The target is an MPN domain-containing protein from Chloroflexales, or possibly one domain of it. The site centres on a largely hydrophobic helix near its N-terminus and extends over a neighbouring helix and nearby loops. Every structure and binding outcome described here is a computational prediction, not a measurement.

Target sequence: MGEVPDDVQALIAFVAELLRPVQREQVRSPTDAAAYLMARMGLLEQDELWTMCLGTKNHMLKAHRVYQGSLNASMVRVVEVFREAIKLSAAAIIVCHNHSSGAVDASPEDVLVTRQIVEAGKLLDVCVLDHLILGKGKWLSMKEKGLGFSKS

Starting binder, a helical miniprotein of 74 residues: MSELAKRLEALERWFKENDEKAYEVVSEMKSIVEGVDENEDEFESIRRYFLGNGENAQRLVAFYAYLIKKYLKQ

Modelled complex:
Amino acid sequence: MGEVPDDVQALIAFVAELLRPVQREQVRSPTDAAAYLMARMGLLEQDELWTMCLGTKNHMLKAHRVYQGSLNASMVRVVEVFREAIKLSAAAIIVCHNHSSGAVDASPEDVLVTRQIVEAGKLLDVCVLDHLILGKGKWLSMKEKGLGFSKS
Amino acid sequence: MSELAKRLEALERWFKENDEKAYEVVSEMKSIVEGVDENEDEFESIRRYFLGNGENAQRLVAFYAYLIKKYLKQ
Repeated sequence: MGEVPDDVQALIAFVAELLRPVQREQVRSPTDAAAYLMARMGLLEQDELWTMCLGTKNHMLKAHRVYQGSLNASMVRVVEVFREAIKLSAAAIIVCHNHSSGAVDASPEDVLVTRQIVEAGKLLDVCVLDHLILGKGKWLSMKEKGLGFSKS
Repeated sequence: MSELAKRLEALERWFKENDEKAYEVVSEMKSIVEGVDENEDEFESIRRYFLGNGENAQRLVAFYAYLIKKYLKQ
């Protein structure tokens, strides 16, 4: 079999350096969040819902899986979406789920779930900055598309 | 030909036979470098191409995760 060139390890380091502006510490745009989360969720074979918890100045405190399975309003438990954010005293969250199909189109259920999460965030004083849908090599911001978010 | 271009070309040749997914991304990086003027920064040109567009940024992040999963030595 063909031996993997040493330069493949160098390529990994090179790509990490290209991504340095989007790694760590500050999430200033949907693109920053998508870059971080795609590395962790983009090739998943099952749908998962994750939450990224942010402190003041939009520093990432934690990103974690909330549950596994297709997104649907009867399955999404608001308390679980916000549990870590409350424990960490996060100022904000970004919610993210992947479509293992690779498509990023928002479904009516995605919109309904988003509205429920945004309303819960208002009550809990945890700002929901966005809901991202991740597919194969692409993503959609529900806030940028005006889906599930109202005027502040 | 710059040192970066030489390394990308060597990787491109290996991936062409061994990993079509990686081949496509590395070939794209090589094409960007080939279009860079003598006085421009090749690294920053690749970075601007990928990070200046949400779709391309996702592709680069996915590529990073892919390389780690498949090639990172333990």

All substitutions are in the binder. Each mutant is built on and compared with the incumbent, the best design so far, which stays in place unless a mutant beats it.

With p.Tyr71Ile, in helix 4, predicted affinity decreases. Tyrosine lies against target Val4 and Val8 and hydrogen-bonds to the backbone of Gln9. Isoleucine keeps Val8 and picks up Ile12, but the pose shifts. The lost reach and hydrogen bond probably both matter.

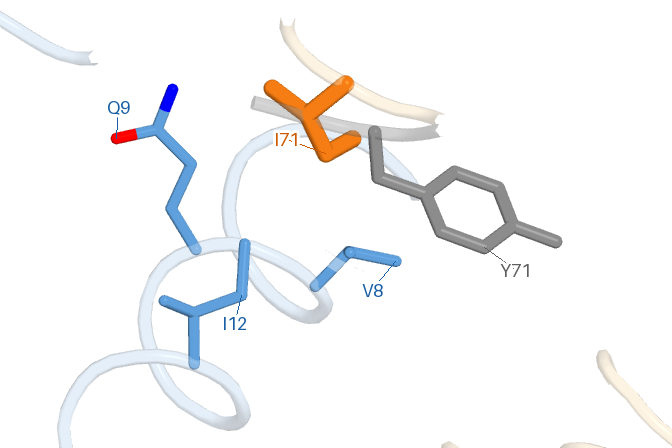
p.Tyr71Ile near target Val8, Gln9 and Ile12, with the old binder overlaid on the new pose; in close-ups the old side chain is gray, the new one orange and target residues blue. In every panel, a dashed line is a polar contact in that particular model; some don't hold up in repeat predictions, and the text doesn't count them.

The helix 4 substitution p.Gln58Tyr is predicted to strengthen binding, and this mutant becomes the incumbent. Glutamine hydrogen-bonds to the backbone of target Lys138 and Trp139. Tyrosine gives up those bonds, keeps Gly137 and spreads across Met38, Gly42, Leu43 and Lys136. Covering this partly hydrophobic patch with a ring seems to outweigh the polar contacts.

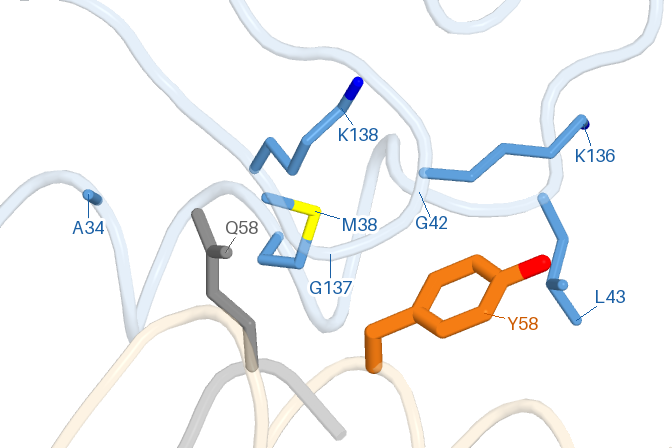
p.Gln58Tyr among target Ala34, Met38, Gly42, Leu43, Lys136, Gly137 and Lys138.

Computed binding goes down with p.Arg7His in helix 1. Arginine forms a salt bridge with target Asp7, which the shorter, mostly uncharged histidine only brushes. That lost charge pair is the likely cause.

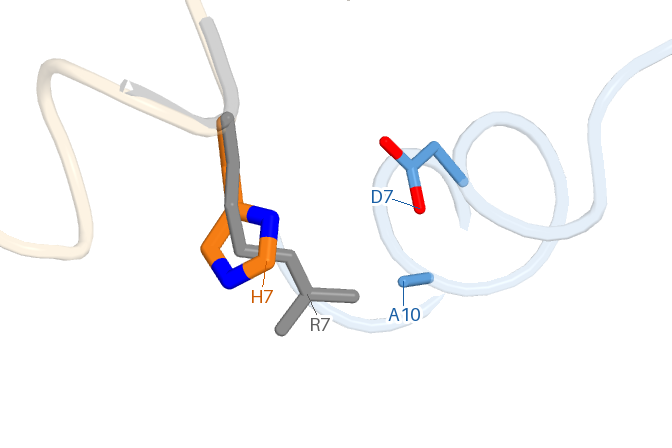
p.Arg7His beside target Asp7 and Ala10.

Combining p.Glu55Ile and p.Tyr64Gly, both in helix 4, is predicted to be severely damaging. Position 55 loses only a faint contact with target Gly137. Tyr64, however, covers target Ile12, Val15, Ala16 and Leu19, whereas glycine just grazes Val15 and tends to destabilize helices. Removing the ring is the likelier cause, though the pair does not isolate it.

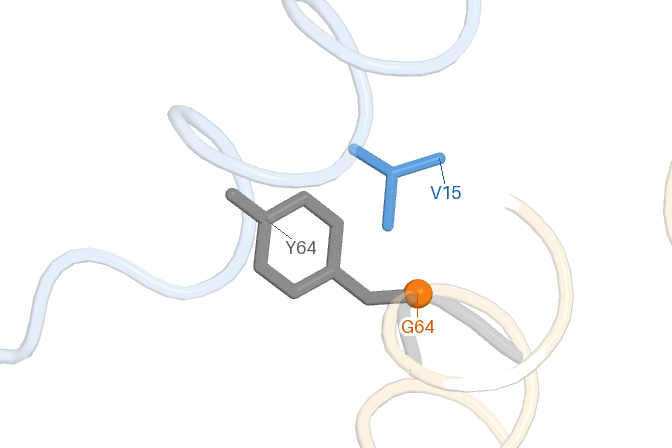
p.Tyr64Gly near target Val15, with the old binder overlaid.

The mutant carrying p.Phe43Lys in helix 3 and p.Tyr58Glu comes out far behind in the prediction. Like phenylalanine, lysine rests against target Phe14 and Leu18, and it forms a salt bridge with Glu17. Glutamate at 58 makes no lasting contact with the patch that tyrosine covers. The new salt bridge does not rescue the pair, and either substitution could contribute to the loss.

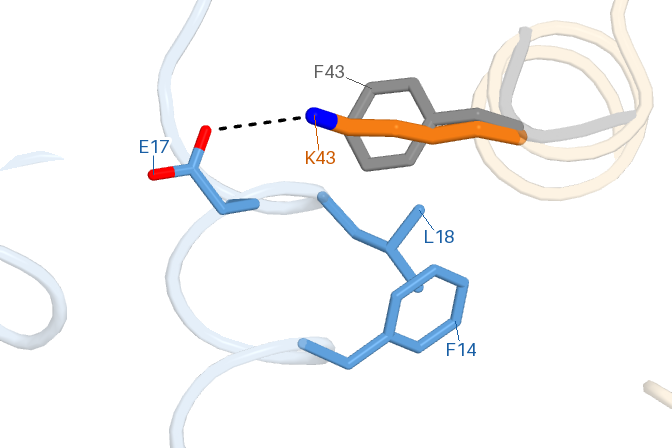
p.Phe43Lys with target Phe14, Glu17 and Leu18, with the old binder overlaid.

Predicted affinity decreases with p.Leu67Met in helix 4. Both side chains nestle against target Leu11 and Ile12, so the contacts do not explain the difference. Methionine's greater flexibility may make it costlier to hold in place.

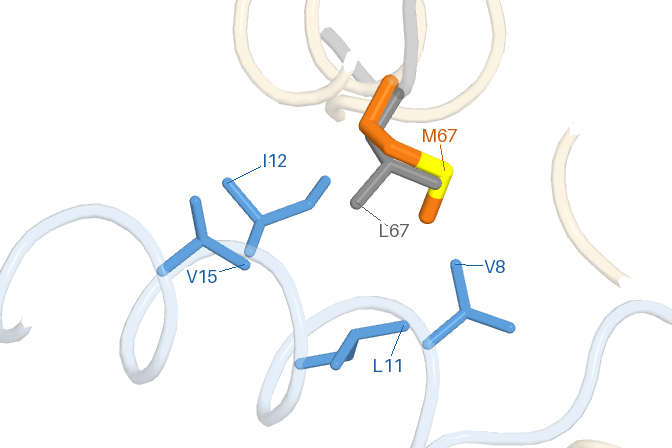
p.Leu67Met facing target Val8, Leu11, Ile12 and Val15.

Together, the helix 3 substitutions p.Ile46Phe and p.Leu51Ser are predicted to weaken binding greatly. Phenylalanine keeps isoleucine's partners, target Phe14 and Leu18. Leu51 lightly touches target Leu18, Leu19, Ala35 and Ala39, while serine skims only Ala35. Binder Arg47 also loses its hydrogen bond to the target's Leu18 backbone and its salt bridge with Glu25. Either crowding at 46 or a gap at 51 could be responsible.

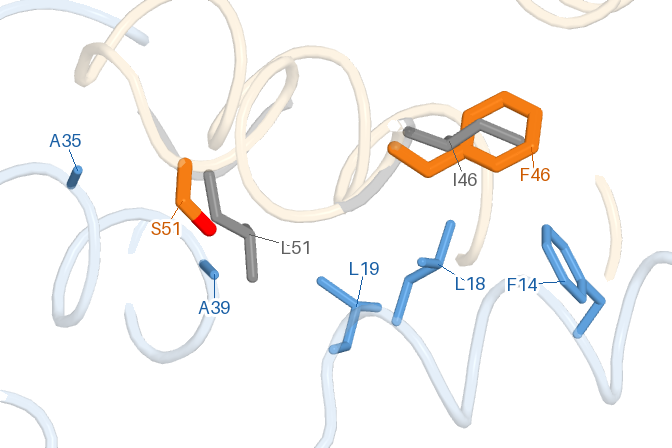
p.Ile46Phe and p.Leu51Ser near target Phe14, Leu18, Leu19, Ala35 and Ala39.

In helix 1, p.Leu4Ile is predicted to be tolerated, with essentially no change, and is not carried forward. Contact with target Phe14 loosens, and binder Trp14 loses a hydrogen bond to the backbone of target Glu3. Neither interaction appears decisive.

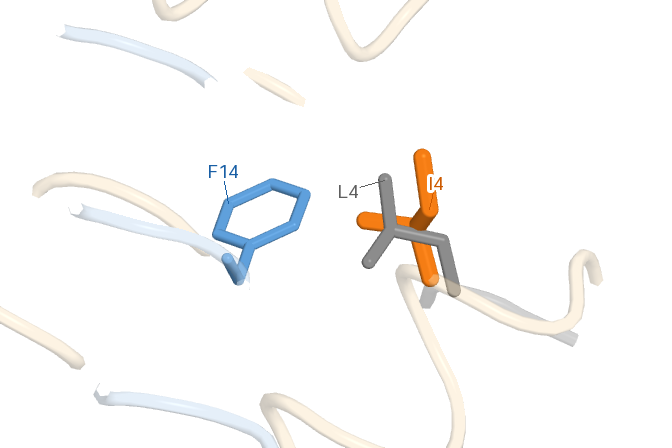
p.Leu4Ile next to target Phe14.

Computed binding goes up with p.Phe63Leu in helix 4, making this mutant the incumbent. Phenylalanine presses against target Leu11 and Val15, whereas leucine only brushes Val15. Less contact does not itself explain a gain; perhaps the smaller side chain lets the surrounding helices settle more comfortably.

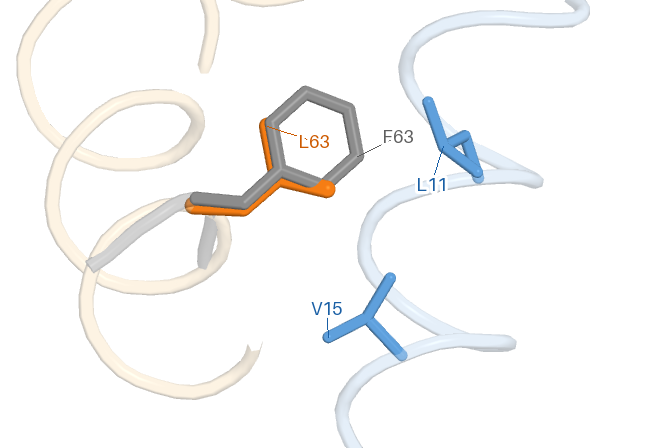
p.Phe63Leu opposite target Leu11 and Val15.

Predicted affinity decreases sharply with p.Tyr64Phe. The ring still covers target Ile12, Val15, Ala16 and Leu19, although binder Val61 loses contact with target Leu19. Only a hydroxyl has been removed, so that group seems important, but the contacts reveal no partner for it and leave the size of the loss unexplained.

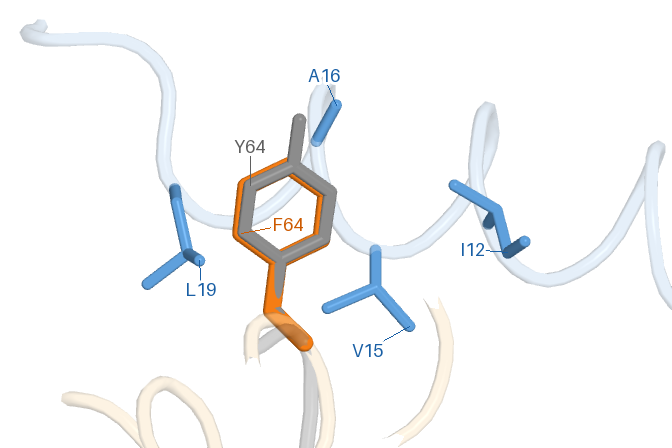
p.Tyr64Phe against target Ile12, Val15, Ala16 and Leu19.

Applied to the present incumbent, p.Tyr71Ile comes out far behind in the prediction. Isoleucine now reaches only target Ile12, giving up Val4, Val8 and the hydrogen bond to the Gln9 backbone. A loss in both backgrounds suggests that this position needs tyrosine's length, its hydrogen bonding or both.

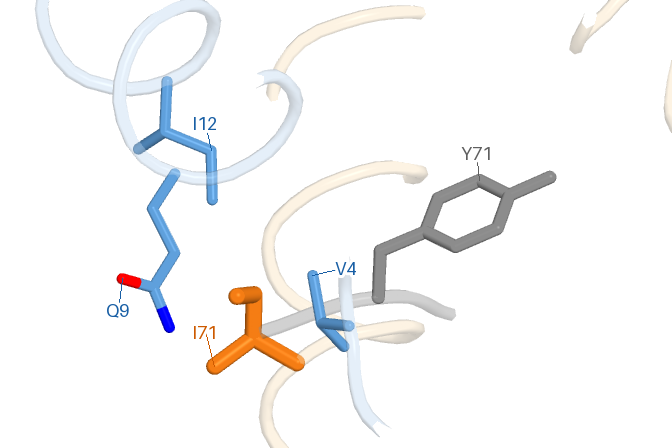
p.Tyr71Ile near target Val4, Gln9 and Ile12, with the old binder overlaid.

The helix 4 substitution p.Ala62Tyr is predicted to be highly damaging. Alanine is at the edge of contact with target Leu43, and tyrosine leans firmly against it. The added contact does not account for the loss. The ring may crowd a region where binder Tyr58 and Val61 already meet that leucine.

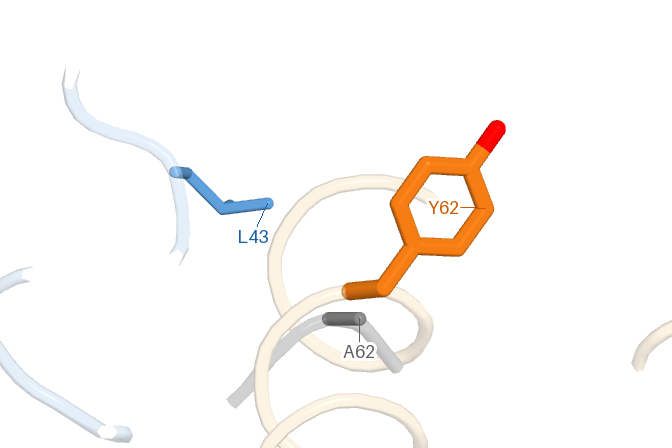
p.Ala62Tyr beside target Leu43.

With p.Arg7Val and p.Tyr58Glu together, computed binding goes down steeply. Position 7 trades its salt bridge with target Asp7 for contact with Leu43, elsewhere on the site, which suggests the binder sits differently. Glutamate at 58 again finds no stable partner. Both substitutions remove interactions that appear useful, so their shares cannot be separated.

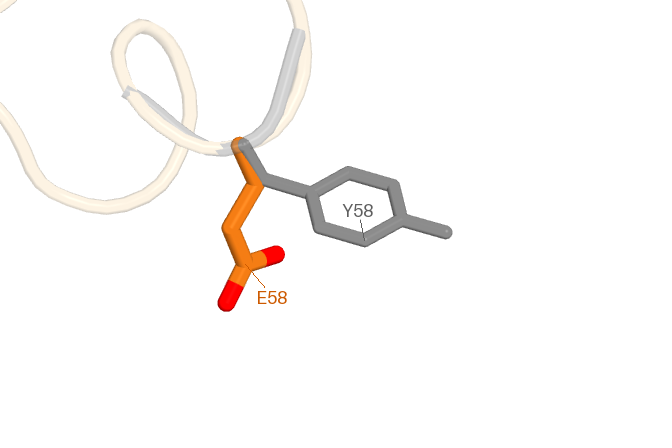
p.Tyr58Glu with the old binder overlaid and no target residue close enough to draw.

Pairing p.Glu55Gln with p.Ile68Val, both in helix 4, is predicted to be advantageous, and both enter the incumbent. Before and after, position 55 only skims target Gly137 and position 68 only skims Ile12. Removing a charge or trimming some bulk might help, but the contacts offer no explanation and neither substitution can be credited alone.

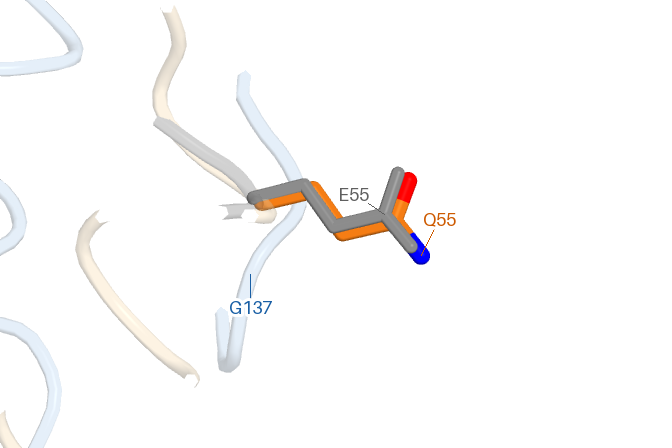
p.Glu55Gln near target Gly137.

Predicted affinity decreases greatly with p.Gly54Phe in helix 4. Glycine sits in light contact with target Ala34, Ala35, Met38, Gly137 and Trp139. Phenylalanine makes fuller contact with Ala34, Met38 and the stretch from Gly137 to Trp139, but binder Tyr58 loses target Gly42 and Leu43. The new ring apparently fills this space at its neighbour's expense.

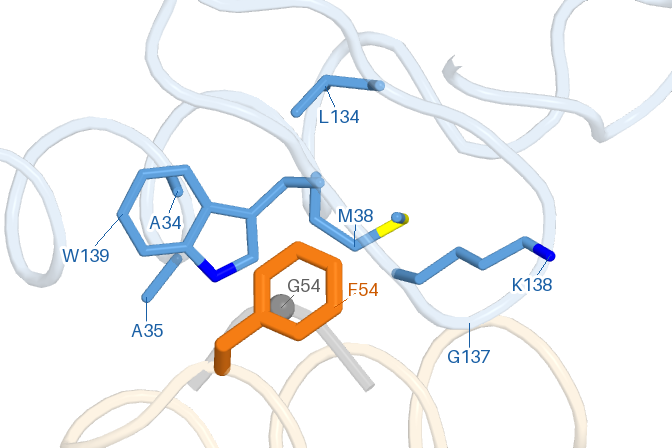
p.Gly54Phe among target Ala34, Ala35, Met38, Leu134, Gly137, Lys138 and Trp139.

The p.Leu51Thr mutant comes out well behind in the prediction, by a large margin. Of leucine's light contacts with target Leu18, Leu19, Ala35 and Ala39, threonine retains only Leu18. As in the mutant containing serine here, the salt bridge from binder Arg47 to target Glu25 disappears. A short polar side chain probably leaves this hydrophobic hollow underfilled.

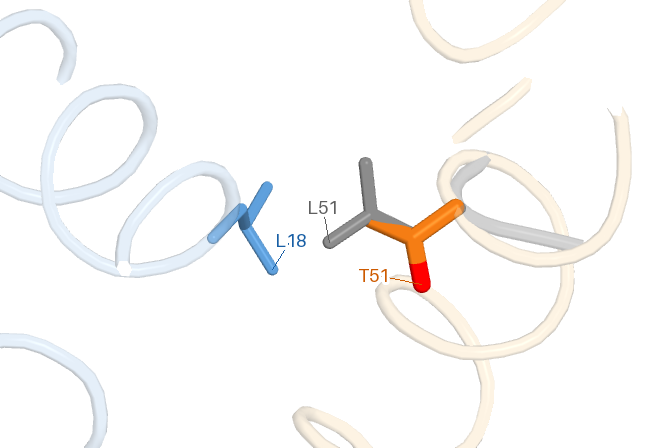
p.Leu51Thr near target Leu18, with the old binder overlaid.

In the binder's C-terminal tail, p.Lys73Leu is predicted to weaken binding substantially. Lysine forms a salt bridge with target Asp6, lies along Gln9 and makes a backbone hydrogen bond with it. Leucine holds none of these, and binder Tyr71 also loses its bond to target Gln9. The lysine seems to fasten this end of the interface.

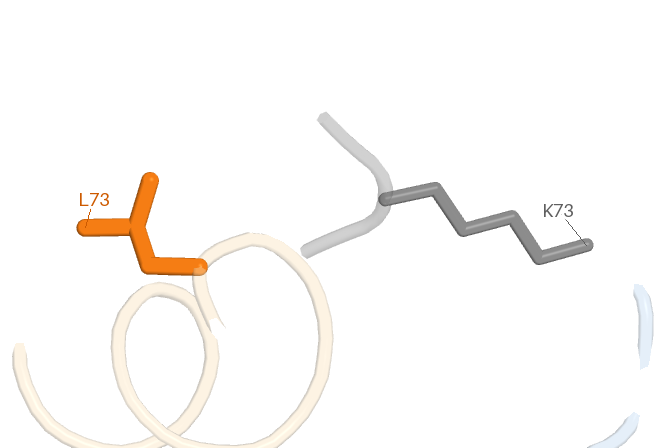
p.Lys73Leu with the old binder overlaid and no target residue close enough to draw.

Computed binding goes down sharply with p.Leu63Val. Leucine's light touch on target Val15 disappears, and valine gains no other partner. Since leucine also beats phenylalanine, the position seems to favor an intermediate size. Valine may be too short, and its branching next to the backbone suits a helix less well.

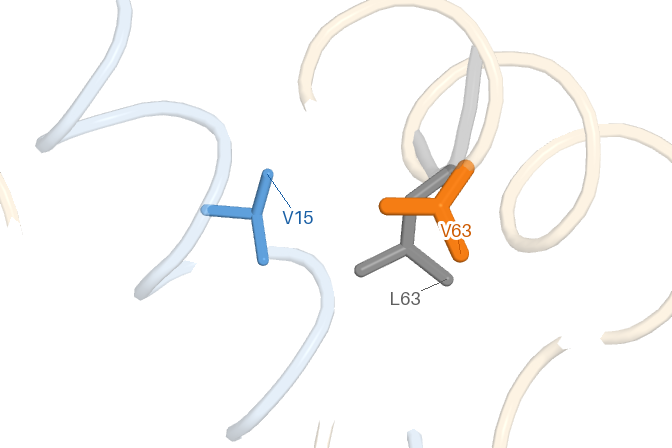
p.Leu63Val opposite target Val15.

The combination of p.Phe43Arg and p.Tyr64Ile is predicted to be very damaging. Arginine keeps target Phe14 but loses Glu17 and Leu18, while isoleucine keeps Val15 and Ala16 but loses Ile12 and Leu19. Both cover less of the target's hydrophobic helix than the rings they replace, and either could drive the loss.

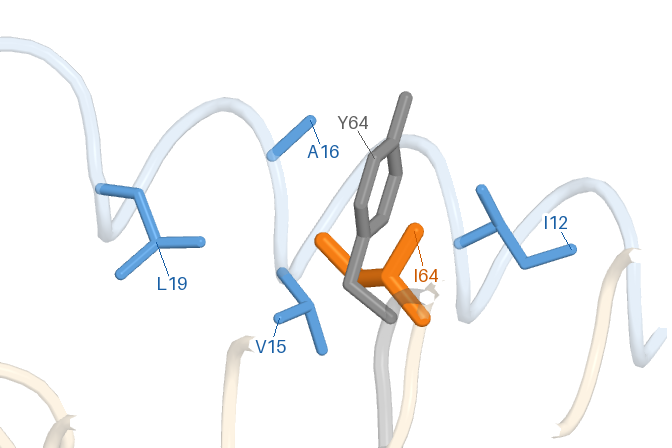
p.Tyr64Ile against target Ile12, Val15, Ala16 and Leu19.

The best design overall carries p.Glu55Gln, p.Gln58Tyr, p.Phe63Leu and p.Ile68Val. It is predicted to bind far better than the starting design, and its interface is modelled with confidence.

Final sequence: MSELAKRLEALERWFKENDEKAYEVVSEMKSIVEGVDENEDEFESIRRYFLGNGQNAYRLVALYAYLVKKYLKQ

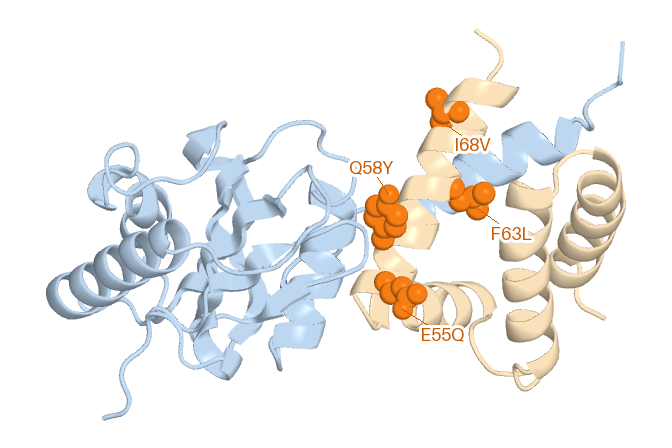
The final complex, with the target pale blue, the binder pale orange and side chains that differ from the start shown as orange spheres.

For this target, the predictions favor a closely fitted hydrophobic surface along the helix bearing Val8, Leu11, Ile12, Phe14, Val15, Leu18 and Leu19. On the binder, that means tyrosine at 64 and 71 and leucine at 51, 63 and 67. Binder Leu11, Trp14, Phe15, Phe43, Ile46, Leu60 and Val61 complete the nonpolar face, though none is tested alone. Tyrosine at 58 extends the interface onto target Met38, Leu43 and the loop around Gly137.

At the edges, the predictions favor positive side chains: binder Arg7 for target Asp7 and binder Lys73 for target Asp6. Binder Arg47 pairs with target Glu25 but is never varied. Gln55 and Val68 are favored as a pair, and position 4 accepts leucine or isoleucine.

The predictions argue against large rings at 54 and 62, short polar residues at 51, valine at 63 and removal of the hydroxyl at 64. Glutamate at 58 also looks unfavorable, though it appears only alongside other substitutions. More contact alone does not raise predicted affinity here: each side chain also has to leave room for its neighbours.